# Antibody Fv designs against an archaeal molybdopterin synthase sulfur carrier subunit

The target is the sulfur carrier subunit of molybdopterin synthase from a Euryarchaeota archaeon. The binding site spans several strands, with hydrophobic, polar and charged side chains, and the neighbouring loops.

Target sequence: MAEQNARVSVSVVAFGPLKDEIAQNQIVILDNNSTIEHLIRILKIEKWLDQGLTVALNGNRCELSSMLEDGDEVALLPPVSGG

Starting Fv: VH: EVQLQESGPSLVKPSQTLSLTCSVTGDSVSRHLRSWIRKFPGNKLEYMGYIQLMGLTYYHPSLKSRISITRDTSKNQYYLQLNSVTTEDTATYYCARFPHDYWGQGTSVTVSS VL: DIVLTQSPATLSVTPGDSVSLSCRASQSVDYQLHWYQQKSHESPRLLIKYADERVSGIPSRFSGSGSGTDFTLSINSVETEDFGMYFCQQFYGAPFTFGGGTKLEIK

Computed backbone of the complex, before any changes:
Amino acid sequence: MAEQNARVSVSVVAFGPLKDEIAQNQIVILDNNSTIEHLIRILKIEKWLDQGLTVALNGNRCELSSMLEDGDEVALLPPVSGG
Amino acid sequence: EVQLQESGPSLVKPSQTLSLTCSVTGDSVSRHLRSWIRKFPGNKLEYMGYIQLMGLTYYHPSLKSRISITRDTSKNQYYLQLNSVTTEDTATYYCARFPHDYWGQGTSVTVSS
Amino acid sequence: DIVLTQSPATLSVTPGDSVSLSCRASQSVDYQLHWYQQKSHESPRLLIKYADERVSGIPSRFSGSGSGTDFTLSINSVETEDFGMYFCQQFYGAPFTFGGGTKLEIK
Repeated sequence: MAEQNARVSVSVVAFGPLKDEIAQNQIVILDNNSTIEHLIRILKIEKWLDQGLTVALNGNRCELSSMLEDGDEVALLPPVSGG
Repeated sequence: EVQLQESGPSLVKPSQTLSLTCSVTGDSVSRHLRSWIRKFPGNKLEYMGYIQLMGLTYYHPSLKSRISITRDTSKNQYYLQLNSVTTEDTATYYCARFPHDYWGQGTSVTVSS
Repeated sequence: DIVLTQSPATLSVTPGDSVSLSCRASQSVDYQLHWYQQKSHESPRLLIKYADERVSGIPSRFSGSGSGTDFTLSINSVETEDFGMYFCQQFYGAPFTFGGGTKLEIK
């Protein structure tokens, strides 16, 4: 009854060359229980993972398996020299 | 339990800087994206900009040359500074937390000589 | 900028009437649209998030529908407390924008 098909909104910030592929700032809506990996796939930037992309969740480095919550911020930091 | 409260002057003279404070309780100012939104006479709403957790800001293009959004995590506050105001900046100013589920009560600002 | 056009600008109704408020986007905003109510001298109140998700505590007479470019807020059997302004807001693309509003007023 109070079960909602909860969605989460995360703010995404892209740095460096990522700004040529995705908007520098955007809001992404995901299903509840979504992870950083889901976000990366939605943004279609998987190739950057092999190139050393650093992902910060709420200001802290995180794993691809890290869960996203409503209002979270994800920073996408491509490396100058691999990460 | 989450509360946002705007504070600042209600009257500002043209060419001066408007400075507003949003005080946050029941939540950390560093946890969510923090926004400033204003409502003009005539009921037009404008999303002015926001500050992200890492301190990066986004500003509405029409305001970019004169707006600054900052925060002070030790006071759990964030701020709006709008330079070189004109009478067209007369509005009610709101602070809000993304995804806009919490708003302050708003503060009315008149820009007038 | 993504323009949101709300219609009608004013709805004059009698309590008990059912109404629909329209919000049309100049380009697709998917489901990234919120509806707000703002009564005189109050801050905006989030009613519907993500086009169709009613916020906890909002009466069930409010509902939202639509996706893409055409969105509707429905109020089934308007009550006297419902009179005021209604705004839609998109957050699909920056700058985030609001519609011009629909005023719901007593006939």

The structures and binding effects described here are computed, and none is measured. H: and L: mark the binder's heavy and light chains, and residues without a prefix belong to the target. Numbering is sequential along each chain. Each design is built on and compared with the reference, the best design so far, which is initially the starting Fv.

## 1. H:Q52L

Predicted affinity following H:Q52L turns out higher. In CDR-H2, H:Gln52 rests against Val13 and Glu73, whereas leucine only grazes these two, Ser11 and Asn25. H:Leu56 shifts from Val13 and Phe15 to Asn25, and L:Phe91 leaves Ile27. These contacts do not explain the gain, though a nonpolar side chain may be easier to bury beside Val13 than an amide. The substitution enters the reference.

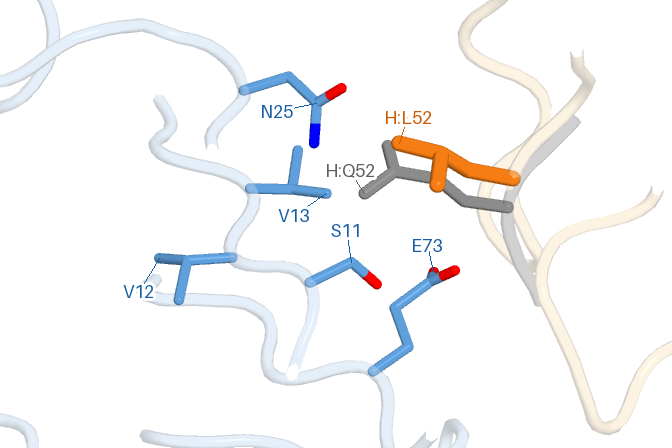
H:Q52L near Ser11, Val13, Asn25 and Glu73, with the old side chain gray, the new one orange and target residues blue. These views use one predicted model apiece and draw its polar contacts as dashes; the text counts only contacts that most of the models share.

## 2. H:L52G + L:D52E

The H:L52G + L:D52E variant is predicted to bind less avidly than the reference. Glycine retains only a faint contact with Glu73. In CDR-L2, L:Asp52 forms a salt bridge with Arg7, but the longer glutamate finds no steady partner despite having the same charge. The hydrogen bond from H:Tyr50 to Asn25 also disappears. Either substitution could be responsible, and neither is kept.

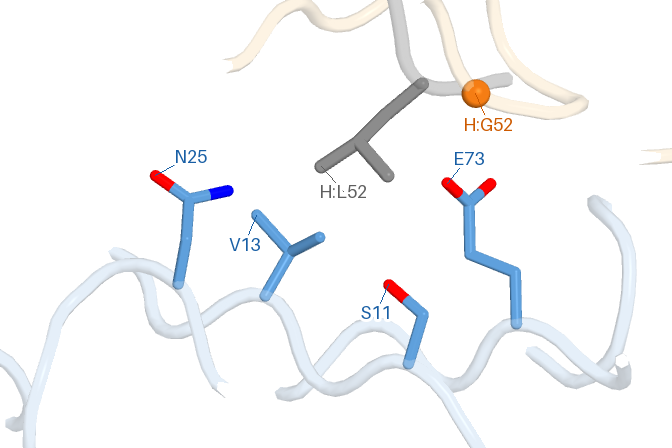
H:L52G with Ser11, Val13, Asn25 and Glu73.

## 3. H:M54R + L:E53D

Given H:M54R + L:E53D, the Fv is expected to bind much worse. In the reference, H:Met54 of CDR-H2 touches Phe15 and makes a backbone hydrogen bond to Glu73. L:Glu53 of CDR-L2 pairs with the charge of Arg7 and hydrogen-bonds to the backbone of Ala6 and Arg7. The variant cannot be placed reliably on the target, so its contacts are unknown. Arginine may be a poor neighbour for Phe15, or aspartate may be too short for its partners. Both are dropped.

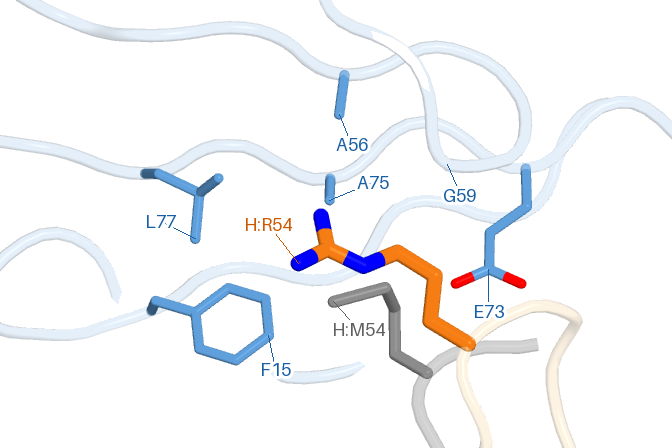
H:M54R with Phe15, Glu73, Ala75 and Leu77.

## 4. H:H32Q

The complex with the H:H32Q variant is predicted to be about as tight as the reference. H:His32 in CDR-H1 only brushes Asp70 and Gly71. Glutamine lies against Gly71 and adds a hydrogen bond to the Asp70 backbone. That bond may merely replace one to water, which would explain the lack of benefit. Histidine stays.

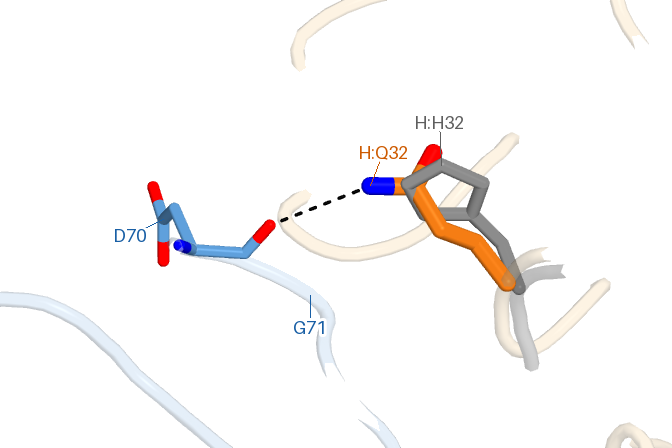
H:H32Q beside Asp70 and Gly71.

## 5. H:Y50L

With H:Y50L, the modelled association deteriorates sharply. H:Tyr50 in CDR-H2 hydrogen-bonds to Asn25, which a leucine side chain cannot do, and no dependable binding arrangement emerges for the variant. The hydroxyl may be important, or the ring may support the surrounding loops. Tyrosine is retained.

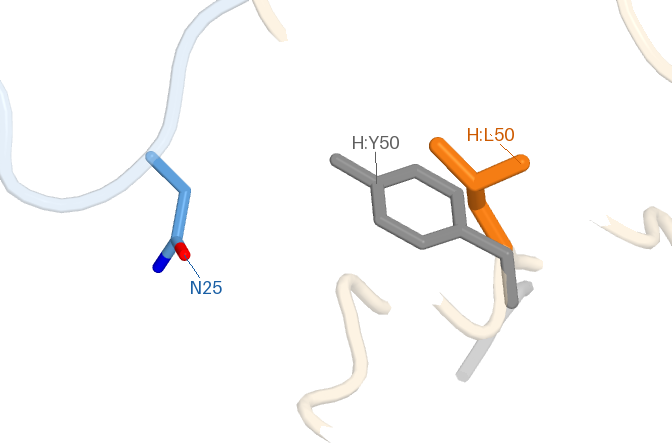
H:Y50L next to Asn25.

## 6. H:M54V

Computed affinity following H:M54V is much higher. Valine preserves methionine's contact with Phe15 and its backbone hydrogen bond to Glu73, and adds contact with Val13. Elsewhere, L:Phe91 moves from Ile29 to Ile27, and H:Leu56 leaves Asn25. A compact, branched side chain probably fits this hydrophobic patch well, and it has less flexibility to lose on binding than methionine. This design becomes the reference.

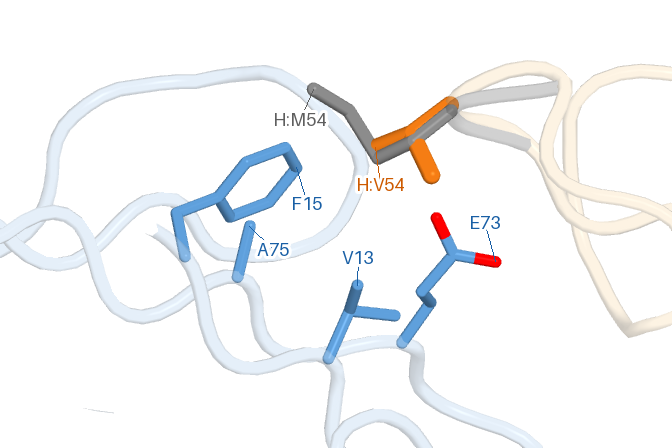
H:M54V with Val13, Phe15, Glu73 and Ala75.

## 7. H:V54W + L:Y50S

The H:V54W + L:Y50S variant is expected to bind far less avidly than the reference. Tryptophan touches Ala75 but gives up Val13, Phe15 and the backbone bond to Glu73, suggesting that it is too large for valine's place. In CDR-L2, L:Tyr50 covers Arg7, Ser9 and Ile29 and hydrogen-bonds to Ser9 and Asp70. Serine offers just a backbone hydrogen bond to Arg7. Both positions lose contacts, so the cost cannot be assigned to one. The pair is discarded.

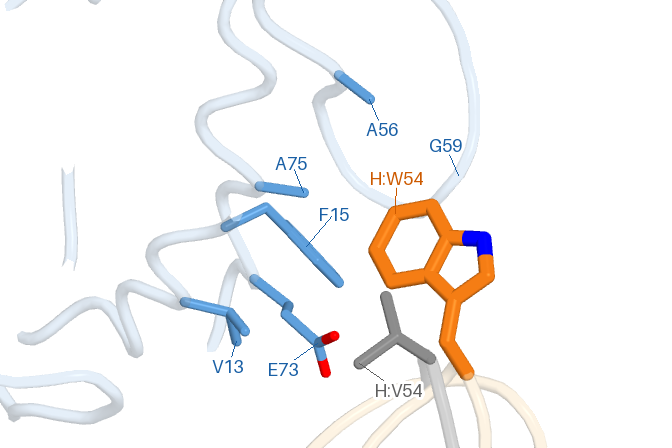
H:V54W with Val13, Phe15, Glu73 and Ala75.

## 8. H:Y50S + H:F98S

If the Fv carries H:Y50S + H:F98S, it is predicted to bind much worse. H:Tyr50 supplies the hydrogen bond to Asn25, while H:Phe98 in CDR-H3 lies against Ser9, Ile27 and Gly71. The variant's position on the target is too uncertain to interpret. Replacing both rings with serine probably hollows out the interface, but design 5 suggests that losing the tyrosine could suffice. Both aromatics stay.

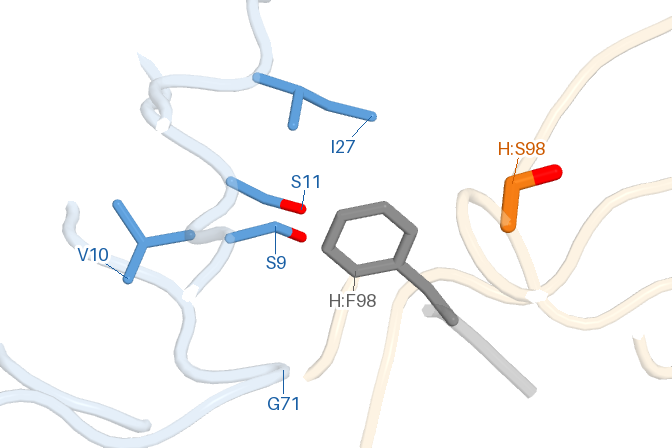
H:F98S with Ser9, Val10, Ile27 and Gly71.

## 9. H:S30T + H:L52K

The H:S30T + H:L52K variant is predicted to form a far weaker complex than the reference. H:Ser30 in CDR-H1 has no lasting target contact, and H:Leu52 now rests against Glu73. Lysine might seem a natural partner for that glutamate, yet the variant has no trustworthy bound structure. Burying a charge near Val13 is a plausible cause, although an effect of threonine cannot be excluded. Neither is adopted.

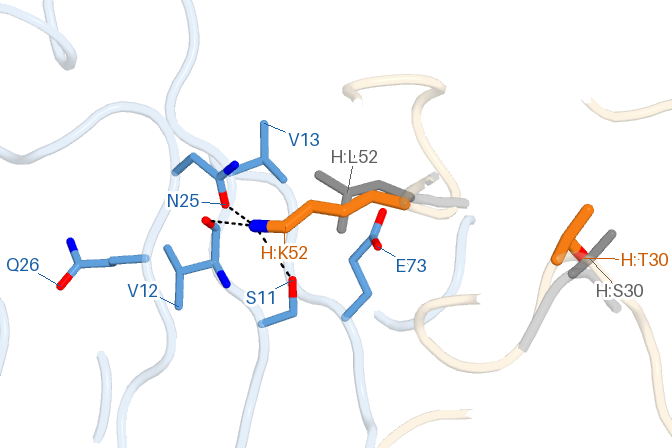
H:S30T + H:L52K with Ser11, Val13, Asn25 and Glu73.

## 10. H:L52P

With H:L52P, the predicted association weakens greatly. Proline only skims Glu73, where leucine makes fuller contact. H:Leu33 gains contact with Ser11, but H:Tyr50 loses its bond to Asn25, H:Val54 leaves Val13, and H:Phe98 leaves Gly71. Such scattered losses suggest that proline's constrained backbone reshapes CDR-H2 and changes how the heavy chain sits. Leucine remains.

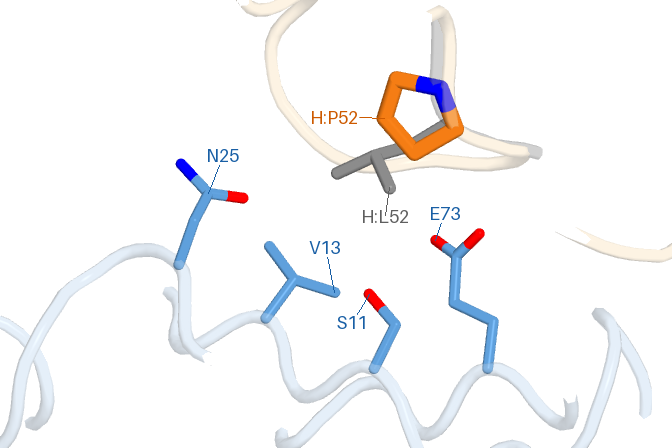
H:L52P with Ser11, Val13, Asn25 and Glu73.

## 11. L:Y50W

Modelled affinity following L:Y50W turns out much lower. Tryptophan still covers Arg7, Ser9 and Ile29, but lacks tyrosine's hydrogen bonds to Ser9 and Asp70. L:Glu53 also loses its close packing with Arg7. The larger ring may crowd this part of the site while leaving polar groups covered and unpaired. The reference is unchanged.

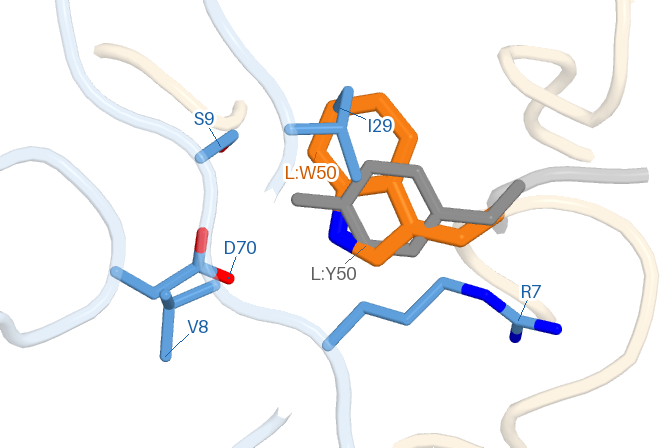
L:Y50W with Arg7, Ser9, Ile29 and Asp70.

## 12. H:H32L + H:V54H

The H:H32L + H:V54H variant is expected to bind far less avidly than the reference. Leucine touches Gly71 as H:His32 does. H:His54 keeps Phe15, reaches Ala75 and hydrogen-bonds to Glu73, but loses valine's backbone bond and its contact with Val13. In addition, H:Arg31 loses both Asn58 and its salt bridge with Asp72, and L:Phe91 leaves Ile27. A polar ring may suit the hydrophobic patch poorly, though either substitution could disturb H:Arg31. Both are set aside.

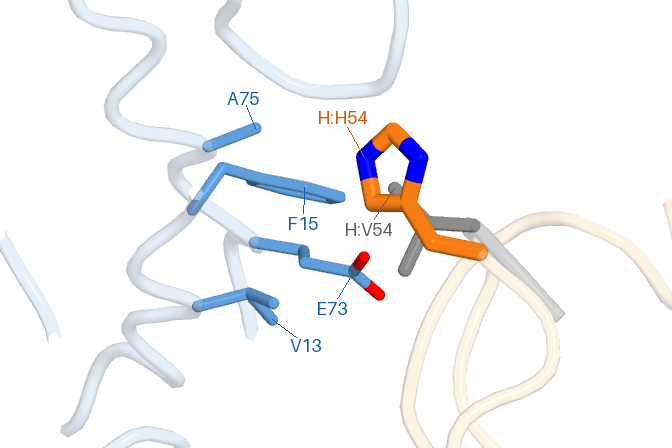
H:V54H with Val13, Phe15, Glu73 and Ala75.

## 13. L:Q32N + L:Y50V

Given L:Q32N + L:Y50V, the Fv is expected to bind better. In CDR-L1, asparagine maintains glutamine's contact with Ile29. Valine keeps Arg7 and Ile29 but gives up tyrosine's contacts with Ser9 and Asp70, hydrogen bonds included. Meanwhile, H:Pro99 meets Gly71 and L:Phe91 regains Ile29. Smaller side chains may let neighbouring loops settle closer, and tyrosine's hydrogen bonds appear dispensable in this combination. Neither substitution is tested alone, and both join the reference.

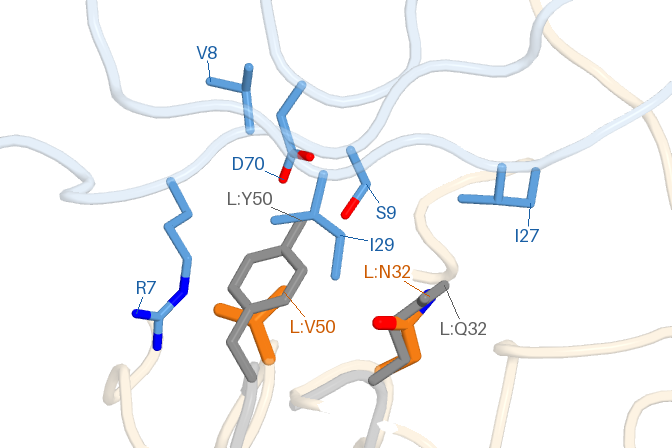
L:Q32N + L:Y50V with Arg7, Ser9, Ile27, Ile29 and Asp70.

## 14. H:H32Y + H:L33M

The complex with the H:H32Y + H:L33M variant is computed to be tighter than the reference. In CDR-H1, tyrosine rests against Gly71, which histidine only grazes at this stage. Methionine loses leucine's faint contact with Ser11, and H:Leu56 leaves Gln24. A broad ring may fit well over the backbone exposed at a glycine, but methionine could also contribute from within the Fv. Both are carried forward.

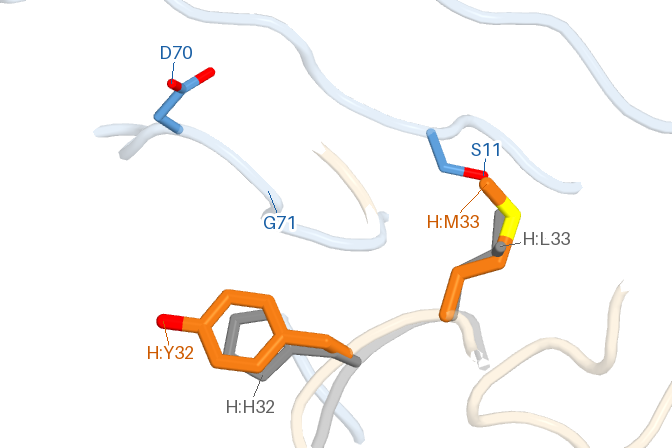
H:H32Y + H:L33M with Ser11, Asp70 and Gly71.

## 15. H:L53I

With H:L53I, the predicted association seems to hold. Like H:Leu53 in CDR-H2, isoleucine lies against Asn58 and Glu73 and makes a backbone hydrogen bond to Glu73. The position appears to accept either branching pattern, and the reference keeps leucine.

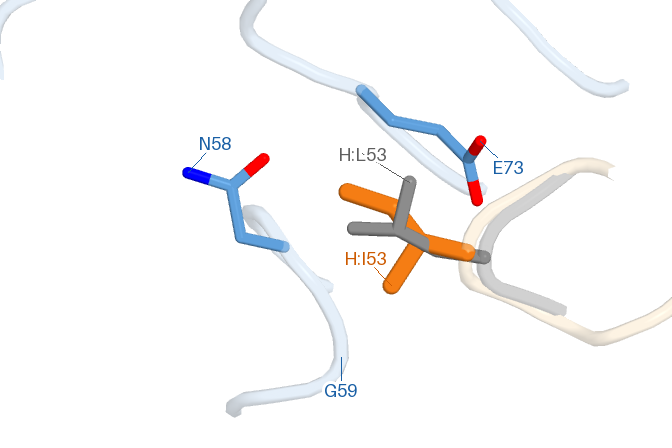
H:L53I with Asn58, Gly59 and Glu73.

## 16. H:Y32R

Predicted affinity following H:Y32R is lower. Arginine keeps tyrosine's contact with Gly71 and adds a hydrogen bond to the Asp70 backbone. However, the adjacent H:Arg31 loses its contact with Asn58 and its salt bridge with Asp72. A positive charge might seem suited to this acidic loop, but here it appears to unsettle an existing ion pair. Tyrosine stays.

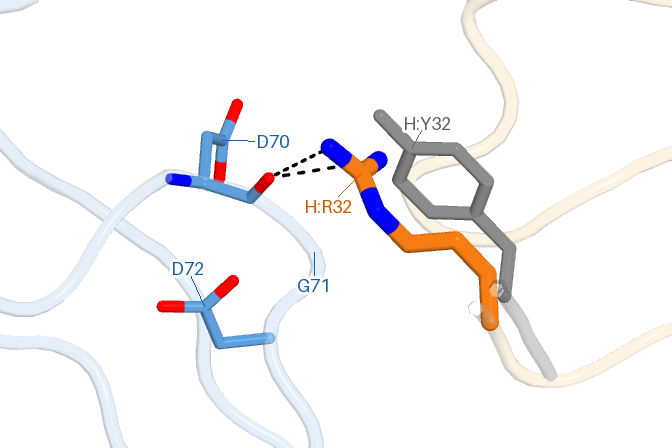
H:Y32R beside Asp70, Gly71 and Asp72.

## Final design

Design 14 is the best overall, combining H:H32Y + H:L33M + H:Q52L + H:M54V + L:Q32N + L:Y50V. It is predicted to bind far better than the starting Fv, and its interface is modelled with confidence.

Final Fv: VH: EVQLQESGPSLVKPSQTLSLTCSVTGDSVSRYMRSWIRKFPGNKLEYMGYILLVGLTYYHPSLKSRISITRDTSKNQYYLQLNSVTTEDTATYYCARFPHDYWGQGTSVTVSS VL: DIVLTQSPATLSVTPGDSVSLSCRASQSVDYNLHWYQQKSHESPRLLIKVADERVSGIPSRFSGSGSGTDFTLSINSVETEDFGMYFCQQFYGAPFTFGGGTKLEIK

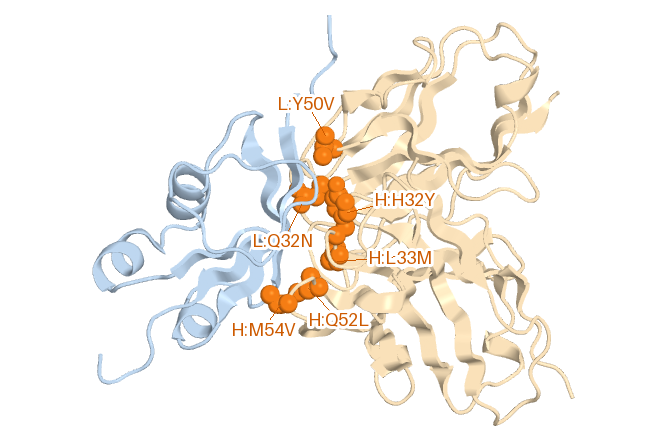
The final complex, with the target pale blue, the binder pale orange and side chains that differ from the start as orange spheres.

## What the target wants from a binder

Around Val13 and Phe15, the predictions favor aliphatic side chains in CDR-H2. H:Val54 gives the largest predicted gain, and leucine is the preferred residue tried at H:52. Leucine or isoleucine serves at H:53, whose backbone, like that of H:Val54, hydrogen-bonds to Glu73. H:Tyr50 is worth keeping as the partner of Asn25.

Ile27 and Ile29 are covered by the rings of H:Phe98 and L:Phe91, alongside the favored compact pair L:Asn32 and L:Val50. Gly71 takes H:Tyr32, favored together with H:Met33. Complementary charges complete the modelled interface: H:Arg31 pairs with Asp72, L:Lys49 with Asp70, and L:Asp52 and L:Glu53 with Arg7.

The predictions argue against proline at H:52, leucine at H:50, tryptophan at L:50 and arginine at H:32. Large or charged residues at H:54, glycine or lysine at H:52, serine at H:98 and changes in the length of the CDR-L2 acids are also suspect, though each is tested only alongside another substitution. A new hydrogen bond is not enough to improve predicted binding, especially when it displaces an existing interaction.